# Fitting a minibinder to the beta sliding clamp

How can a small protein cover a greasy patch that is ringed with charges? Burying hydrophobic side chains pays, but every polar group stripped of its water needs a new partner. That was the problem posed by this site on the beta sliding clamp of an Acidobacteriota bacterium, where methionine, valine and proline lay among acidic and basic residues.

The target sequence: MEFTVQRNHLLSELNLVQGVIEKKSTIPILSNILLEATGERLDLTATDLDVSICCGCAARVRREGTTTLSARRLFDIVRLLPEDSSIDFGILDNEWVGIRSGRSEYKVVGLPKENFPSIPEGGASPIDLPGALLRAMIERTMFAITQEESRYSLNGALIFLTASDIRMVATDGHRLAMVSKAMEIPGVSGEIRALIPRKTLAEIQKLIGDRDLPVGFSRDENHLFFSVGGKRLVSRILAGQFPNYEMVIPRDNDKTIVAATRALTDGIRRTAVMSDEKLRAVRLAFQPGTVELTASSAEAGEAREVVPVEYQGDGLEIGFNPQYLLEFLAACGSEQVAISVKDSETQGMLAPDGAAELEYRYVVMPMKF

The starting binder, 64 residues long: MIKFFRDYDDDESDEEKQEAYSKKLTELLDNGETDKARSLLLIAYGTQIPPDEPVYKRTIKELQ

This is the structural model for those sequences.
Amino acid sequence: MEFTVQRNHLLSELNLVQGVIEKKSTIPILSNILLEATGERLDLTATDLDVSICCGCAARVRREGTTTLSARRLFDIVRLLPEDSSIDFGILDNEWVGIRSGRSEYKVVGLPKENFPSIPEGGASPIDLPGALLRAMIERTMFAITQEESRYSLNGALIFLTASDIRMVATDGHRLAMVSKAMEIPGVSGEIRALIPRKTLAEIQKLIGDRDLPVGFSRDENHLFFSVGGKRLVSRILAGQFPNYEMVIPRDNDKTIVAATRALTDGIRRTAVMSDEKLRAVRLAFQPGTVELTASSAEAGEAREVVPVEYQGDGLEIGFNPQYLLEFLAACGSEQVAISVKDSETQGMLAPDGAAELEYRYVVMPMKF
Amino acid sequence: MIKFFRDYDDDESDEEKQEAYSKKLTELLDNGETDKARSLLLIAYGTQIPPDEPVYKRTIKELQ
């Protein structure tokens, strides 16, 4: 194997695959990146057995071949080389690899390809989804995925597709985020649904980046397949049954409050400084035209702030975890937010106020204060 | 605090939490308190009540 690549092109691809590599693995080869030089191209593959990324860049290949190299060492070498420099790779004897760029020379130990895991390949025709849409849906749901590893079917987000609708849902049992869009999706017959692991969602966001390229999506019995811009991600599907999330959407919330998203966000942030470390609650007292935000703890003190809102109903007091509110408000994407409640003991709902391309709803359980 | 505002007790096993929330759902449905049952269902999902539990199927049926 002998090839030349541009440093900036290789570094860009190394950044894409580095999130898949576990920092401490009991299986040494999983700390390595598979390098394949063929034709006019260098291909890179990384895996943790649950998520795999295949990508690559243009290369001047003098001799075709494969090896695996430590992801950490390769990244550290390449990132410190001059911008716009070229890098020469060559296999030495006994799986050692020579790396040379200008006056810099390295010898690194490699492992042969035969030790690297096989990556599942998709066989079905992928469904094209807009990349900007998928990124926006992930941004609105991923924060609501549970952090508790023992919650298996809640450790990811549900994606649901028909010929006319796309939806993403995540919950941790304390709050639920649901985003959807009515749109024609060619190539979908019936329904497609899958539980996408949290790590997979994070890696898809990196592959999409800020570009609006189509994302090819497909699944088989055990795996999800994503492609964007010639790059591929393969992920296992989370096992288990996602809950009937539609049944938790409130149907009788008869009080609607509209607030400026930024004013409410800032008020909650300032007030939450005094929230109890264990209970983590902020009290919202709604009156016509205002909400009074309060928090207190025996060891810290108390805080109070009044925020103007659009509300004409009866007084109502309800408590929420401020972090759950702040995470939604950061993702909301609108200048105003609508808050729907019934009483102090039933779930509240938040949604962007005004016209929006995406339908976005957030259900949050009340807290005692 | 009303019991169902508490998501999980740190000292309880997953099975104890599932039992407590299953019992509370049954009580709410028996009393016709469907709004509170709907609200508690989100917390019950957090405890991962098995989908074949009779209380789960009853709750879905009665909230439809």

Every structure and every verdict on binding here came from computation, not from experiment. Each mutant was made from, and compared with, the best design up to that point, called the reference. Swaps always refer to binder residues.

## 1. F4->Y

The swap F4->Y was predicted to strengthen binding. In the binder's N-terminal loop, phenylalanine had only grazed target E345, whereas tyrosine rested against target M367 and K368. The added hydroxyl may have suited a partly exposed position while the ring supplied the packing. This mutant became the reference.

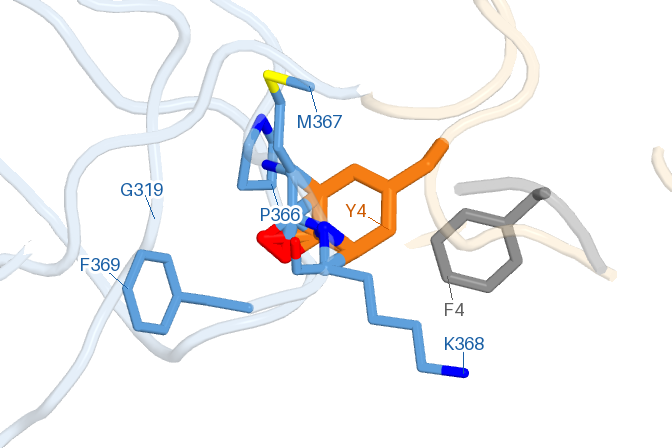
F4->Y near target P366, M367 and K368, with the old side chain in gray, the new one in orange and target residues in blue. Here and below, any dashes link polar atoms that lie close in one sampled model; only those that persist from model to model count as bonds in the text.

## 2. R6->M + Y45->W

Together, R6->M + Y45->W left predicted binding about the same. The binder's loop arginine had leaned on target H174 and M367, and methionine found no lasting partner. In helix 2, tryptophan kept tyrosine's contacts with target P243, N244 and V248 and added Y245, but gave up a hydrogen bond to the N244 backbone. Gains and losses may have cancelled, and neither swap was kept.

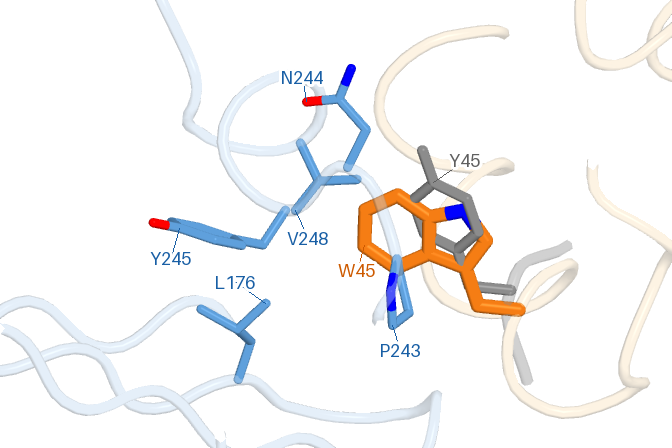
Y45->W beside target P243, N244, Y245 and V248.

## 3. R38->K

R38->K was computed to be unfavorable. From helix 2, arginine had hydrogen-bonded to the backbone of target M247 and lain along M247, V248 and R251, despite the like charge of R251. The lysine mutant could not be placed reliably. Since the positive charge was preserved, arginine's flat, hydrogen-bonding guanidinium group probably mattered more than charge alone.

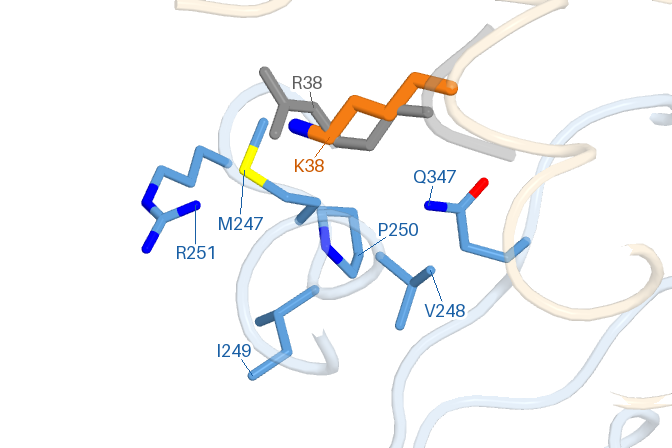
R38->K with target M247, V248 and R251.

## 4. S39->K

S39->K was predicted to weaken binding greatly. This helix 2 serine had sat against target M365 and hydrogen-bonded to both the backbone and side chain of target Q347. With lysine, no trustworthy arrangement of the complex emerged. A long, charged side chain was plausibly too much for a spot where the helix ran so close to the clamp.

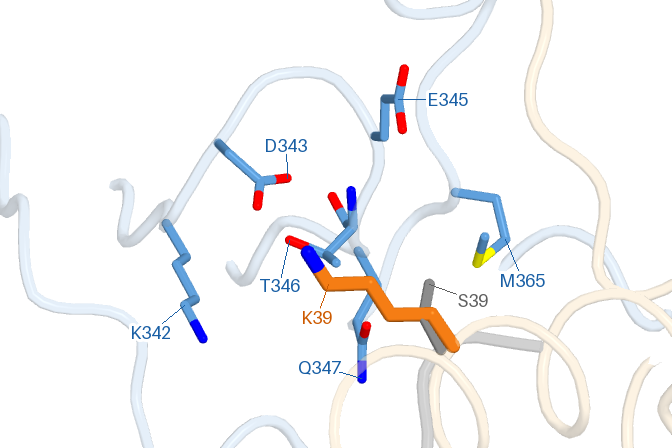
S39->K laid onto the earlier pose, among target E345, T346, Q347 and M365.

## 5. R38->P

Predicted binding weakened with R38->P, and the binder's position was left uncertain. Proline could offer neither arginine's hydrogen bond to target M247 nor its long reach across V248 and R251, and it may also have distorted helix 2. Lysine, which suits helices, had fared poorly too, so the loss of arginine itself was the likely common cause.

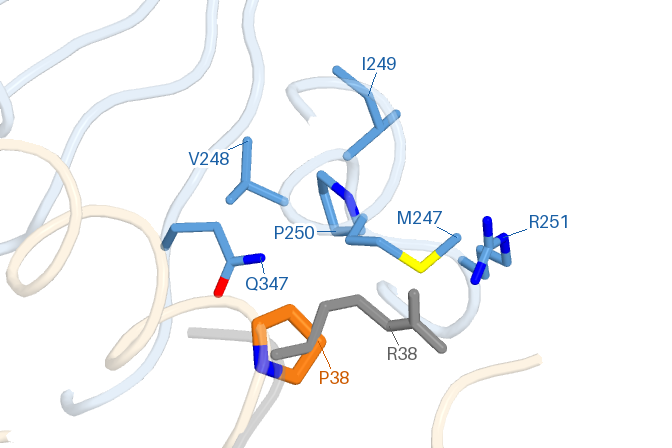
R38->P facing the target stretch from M247 to R251.

## 6. S39->G

S39->G was computed to be favorable. Serine's hydrogen bonds to target Q347 disappeared, glycine only brushed Q347 and M365, and binder Y45 lost its contact with target V248. These contacts did not explain the gain. Taken with the lysine result, it suggested that small size counted for more here than hydrogen bonding. The new reference carried Y4 and G39.

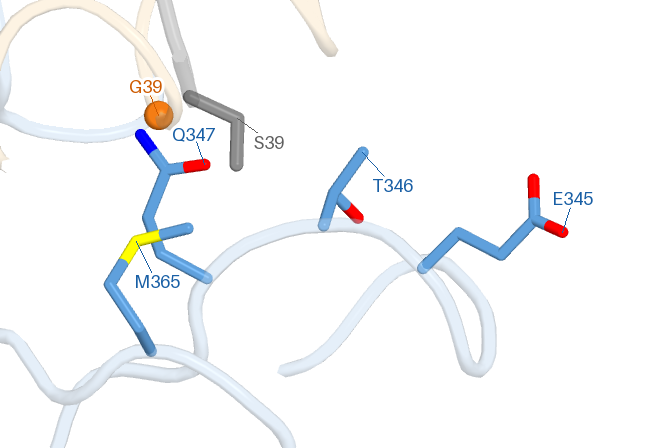
S39->G next to target T346, Q347 and M365.

## 7. L42->P

A large loss of binding was predicted for L42->P. Leucine had reached from helix 2 into a pocket formed by target G173, R175, L176, V248 and M365, and the proline mutant had no dependable placement. Proline probably both underfilled the pocket and interrupted the helix's backbone hydrogen bonds, though this mutant could not separate the two effects.

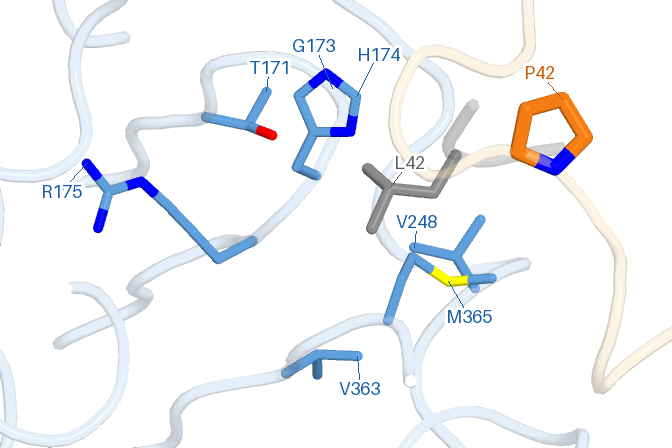
L42->P among target G173, R175, V248 and M365.

## 8. Y4->K

Y4->K was predicted to weaken binding. The loop tyrosine had lain on target M367, while lysine made only a glancing contact with target F369. Contacts shifted along helix 2 as well, with binder L41 replacing R38 against target M247. A flexible, charged chain seemed a poor substitute for a ring against methionine, and tyrosine stayed.

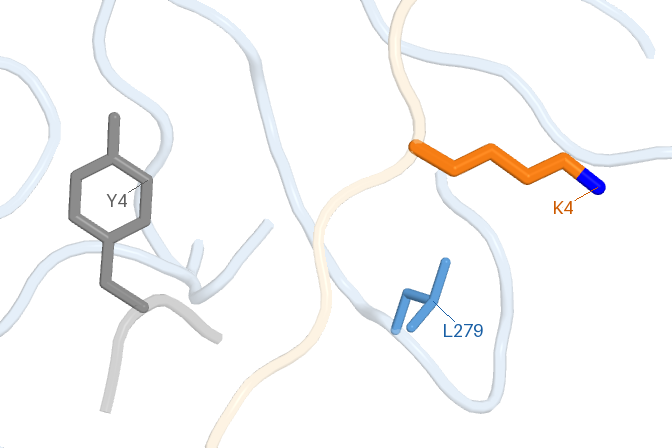
Y4->K near target L279, with the old binder laid onto the new pose.

## 9. I43->K

The computed effect of I43->K was unfavorable. Like isoleucine, this helix 2 lysine touched target M365, and it even added a hydrogen bond to target H174. Elsewhere, binder D14 gained a salt bridge to target R151, while binder R38 lost its packing against target M247. The contacts alone gave no clear reason, but partly burying a charge may have cost more than the new bonds repaid.

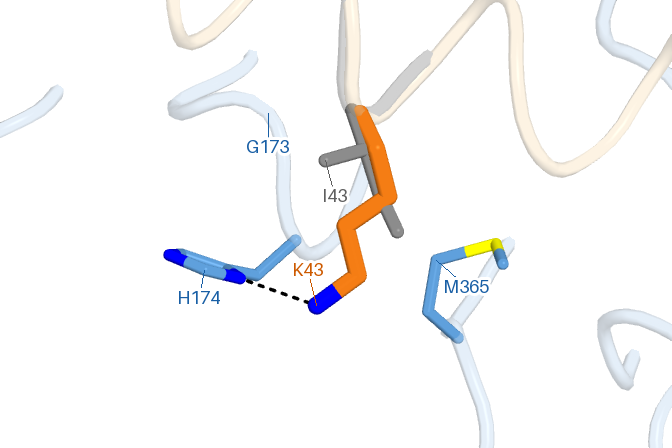
I43->K beside target G173, H174 and M365.

## 10. Q48->K

Weaker binding was predicted for Q48->K. In the loop after helix 2, glutamine had rested on target R151 and hydrogen-bonded to its backbone. Lysine stayed in contact but lost that bond and brought a positive charge close to the arginine. Repulsion plausibly contributed, and a backbone hydrogen bond gained from binder G46 to R151 did not make up the difference.

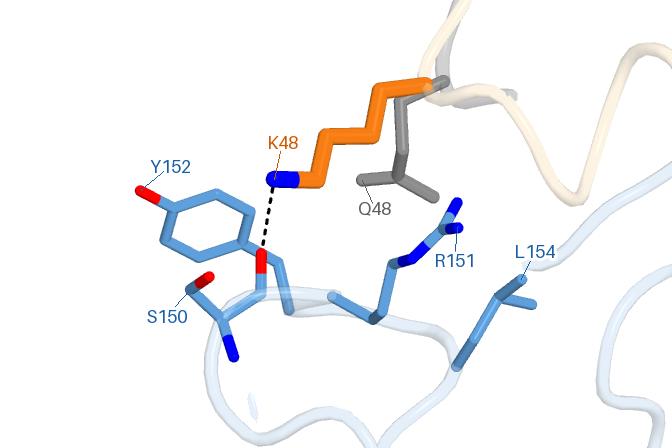
Q48->K with target S150, R151, Y152 and L154.

## 11. Q64->F

Q64->F was computed to be strongly unfavorable. The binder's C-terminal glutamine had only skimmed target M247 and R251, yet with phenylalanine the complex could not be modelled with confidence. Such light contacts did not account for so large an effect, although a bulky hydrophobic ring may have been ill suited to this chain end.

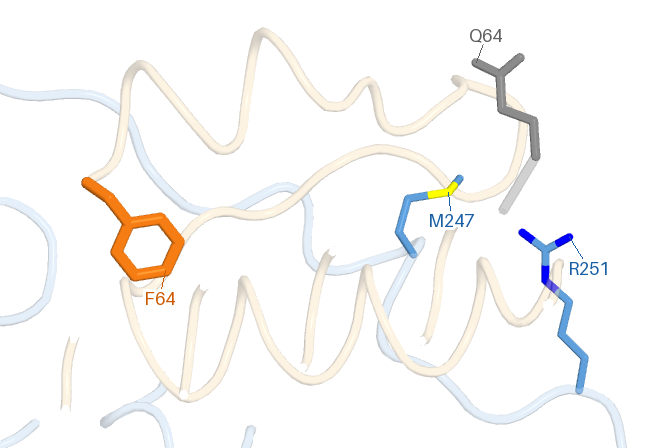
Q64->F laid onto the earlier pose, near target M247 and R251.

## 12. I2->S + R6->Y

The pair I2->S + R6->Y was predicted to strengthen binding. Binder position 2 remained marginal, exchanging a faint contact with target M367 for one with K368. At position 6, where arginine had no consistent partner in this reference, tyrosine hydrogen-bonded to target E345.

The loop between them also engaged more fully: binder K3 reached the target's K278 backbone and M367, and binder Y4 met target H174. Meanwhile, binder D35 and K36 lost their salt bridges to target K342 and E345. A better-seated loop may have outweighed those losses, though neither swap could be credited alone. Both entered the reference.

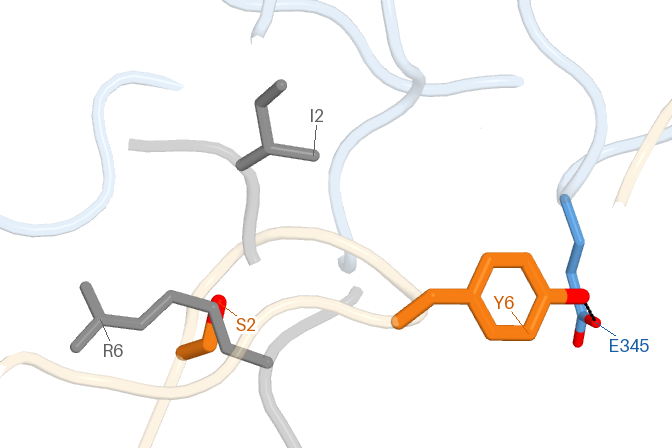
I2->S + R6->Y with target E345, the old binder laid onto the new pose.

## 13. K3->M + I43->G

Predicted binding fell sharply with K3->M + I43->G. The loop lysine had hydrogen-bonded to the target backbone at K278, paired its own backbone with that of K368, and lain against L279 and M367. Methionine hardly reached target P366 and K368. In helix 2, glycine gave up isoleucine's packing against target H174 and M365. Binder Y4 and F5 lost contacts too, suggesting a general loosening of the loop, but the blame could not be divided between the swaps.

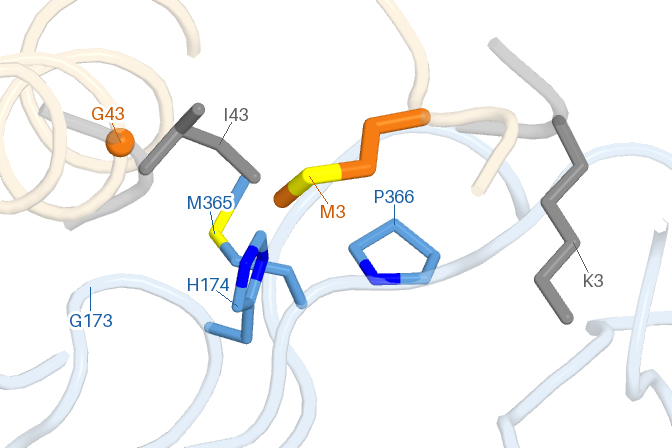
K3->M + I43->G with target G173, H174, M365 and P366.

## 14. K3->A

On its own, K3->A was computed to be unfavorable. Lysine's hydrogen bonds and packing gave way to slight contact with target M367 and K368, and binder Y4 again parted from target Y324. A few contacts appeared elsewhere without compensating. Because methionine had also failed to hold this position's contacts, both the length and the amino group of lysine probably mattered. K3 stayed.

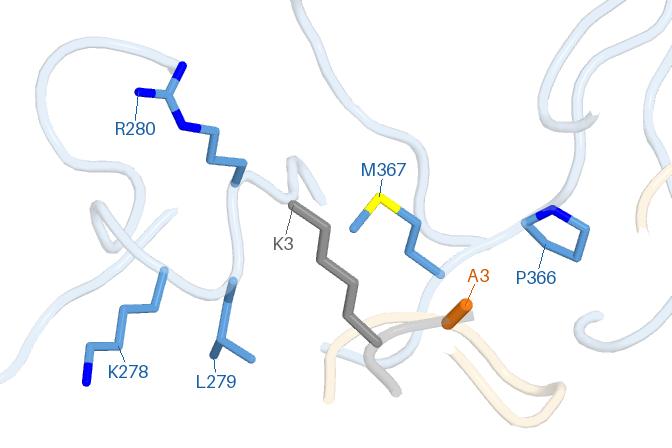
K3->A near target K278, L279 and M367.

## 15. K23->D + Q48->Y

K23->D + Q48->Y was predicted to weaken binding severely. Binder position 23, in helix 1, had no persistent target contact before or after. Tyrosine at 48 lost glutamine's hydrogen bonds to target R151 and S153 and found nothing in their place. Binder I43 and T47 picked up bonds to R151, but binder Y45 lost packing against target N244 and V248. Losing glutamine was a plausible cause, though the charge reversal could have acted through the binder's fold. Neither swap was kept.

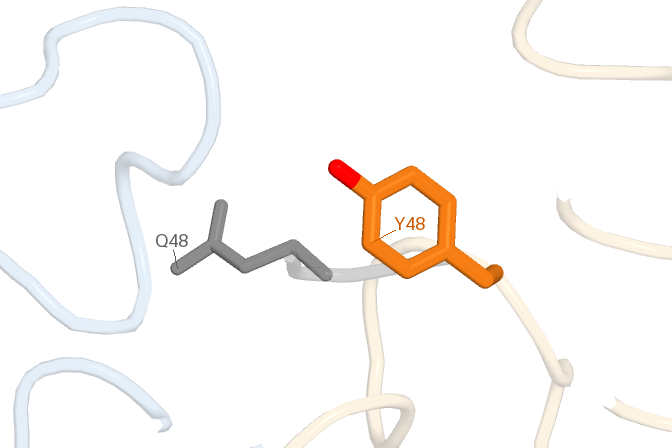
Q48->Y with the old binder laid onto the new pose and no target residue close enough to draw.

## What the clamp asked of a binder

The best design overall was mutant 12, which carried I2->S + F4->Y + R6->Y + S39->G and was predicted to bind far better than the start.

Its sequence: MSKYFYDYDDDESDEEKQEAYSKKLTELLDNGETDKARGLLLIAYGTQIPPDEPVYKRTIKELQ

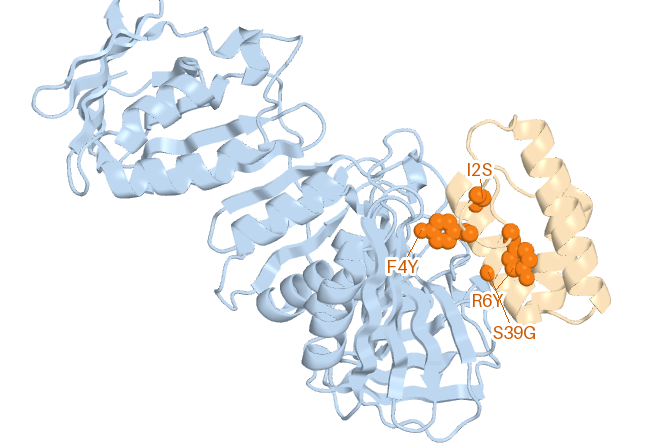
The whole final complex, with the target in pale blue, the binder in pale orange and the side chains that differ from the start as orange spheres.

The predictions favored an interface carried mainly by helix 2 and the N-terminal loop. On the helix, that meant arginine at 38 for the backbone of target M247, minimal bulk at 39, and hydrophobic side chains at 42 and 43 around target M365. Binder Y45 covered target P243 and N244, where tryptophan also appeared tolerable.

In the loop, they favored lysine at 3 reaching to target K278 and tyrosine at 4 against target M367. Tyrosine at 6, bonded to target E345, was supported only jointly with serine at 2. Beyond the helix, a neutral, hydrogen-bonding glutamine at 48 best suited target R151.

The computed results argued against proline at binder positions 38 and 42, lysine at 4, 38, 39, 43 or 48, a shortened side chain at 3, and phenylalanine at the C-terminus. Overall, they favored close hydrophobic packing at the center, with polar side chains finding the target's backbone around the rim.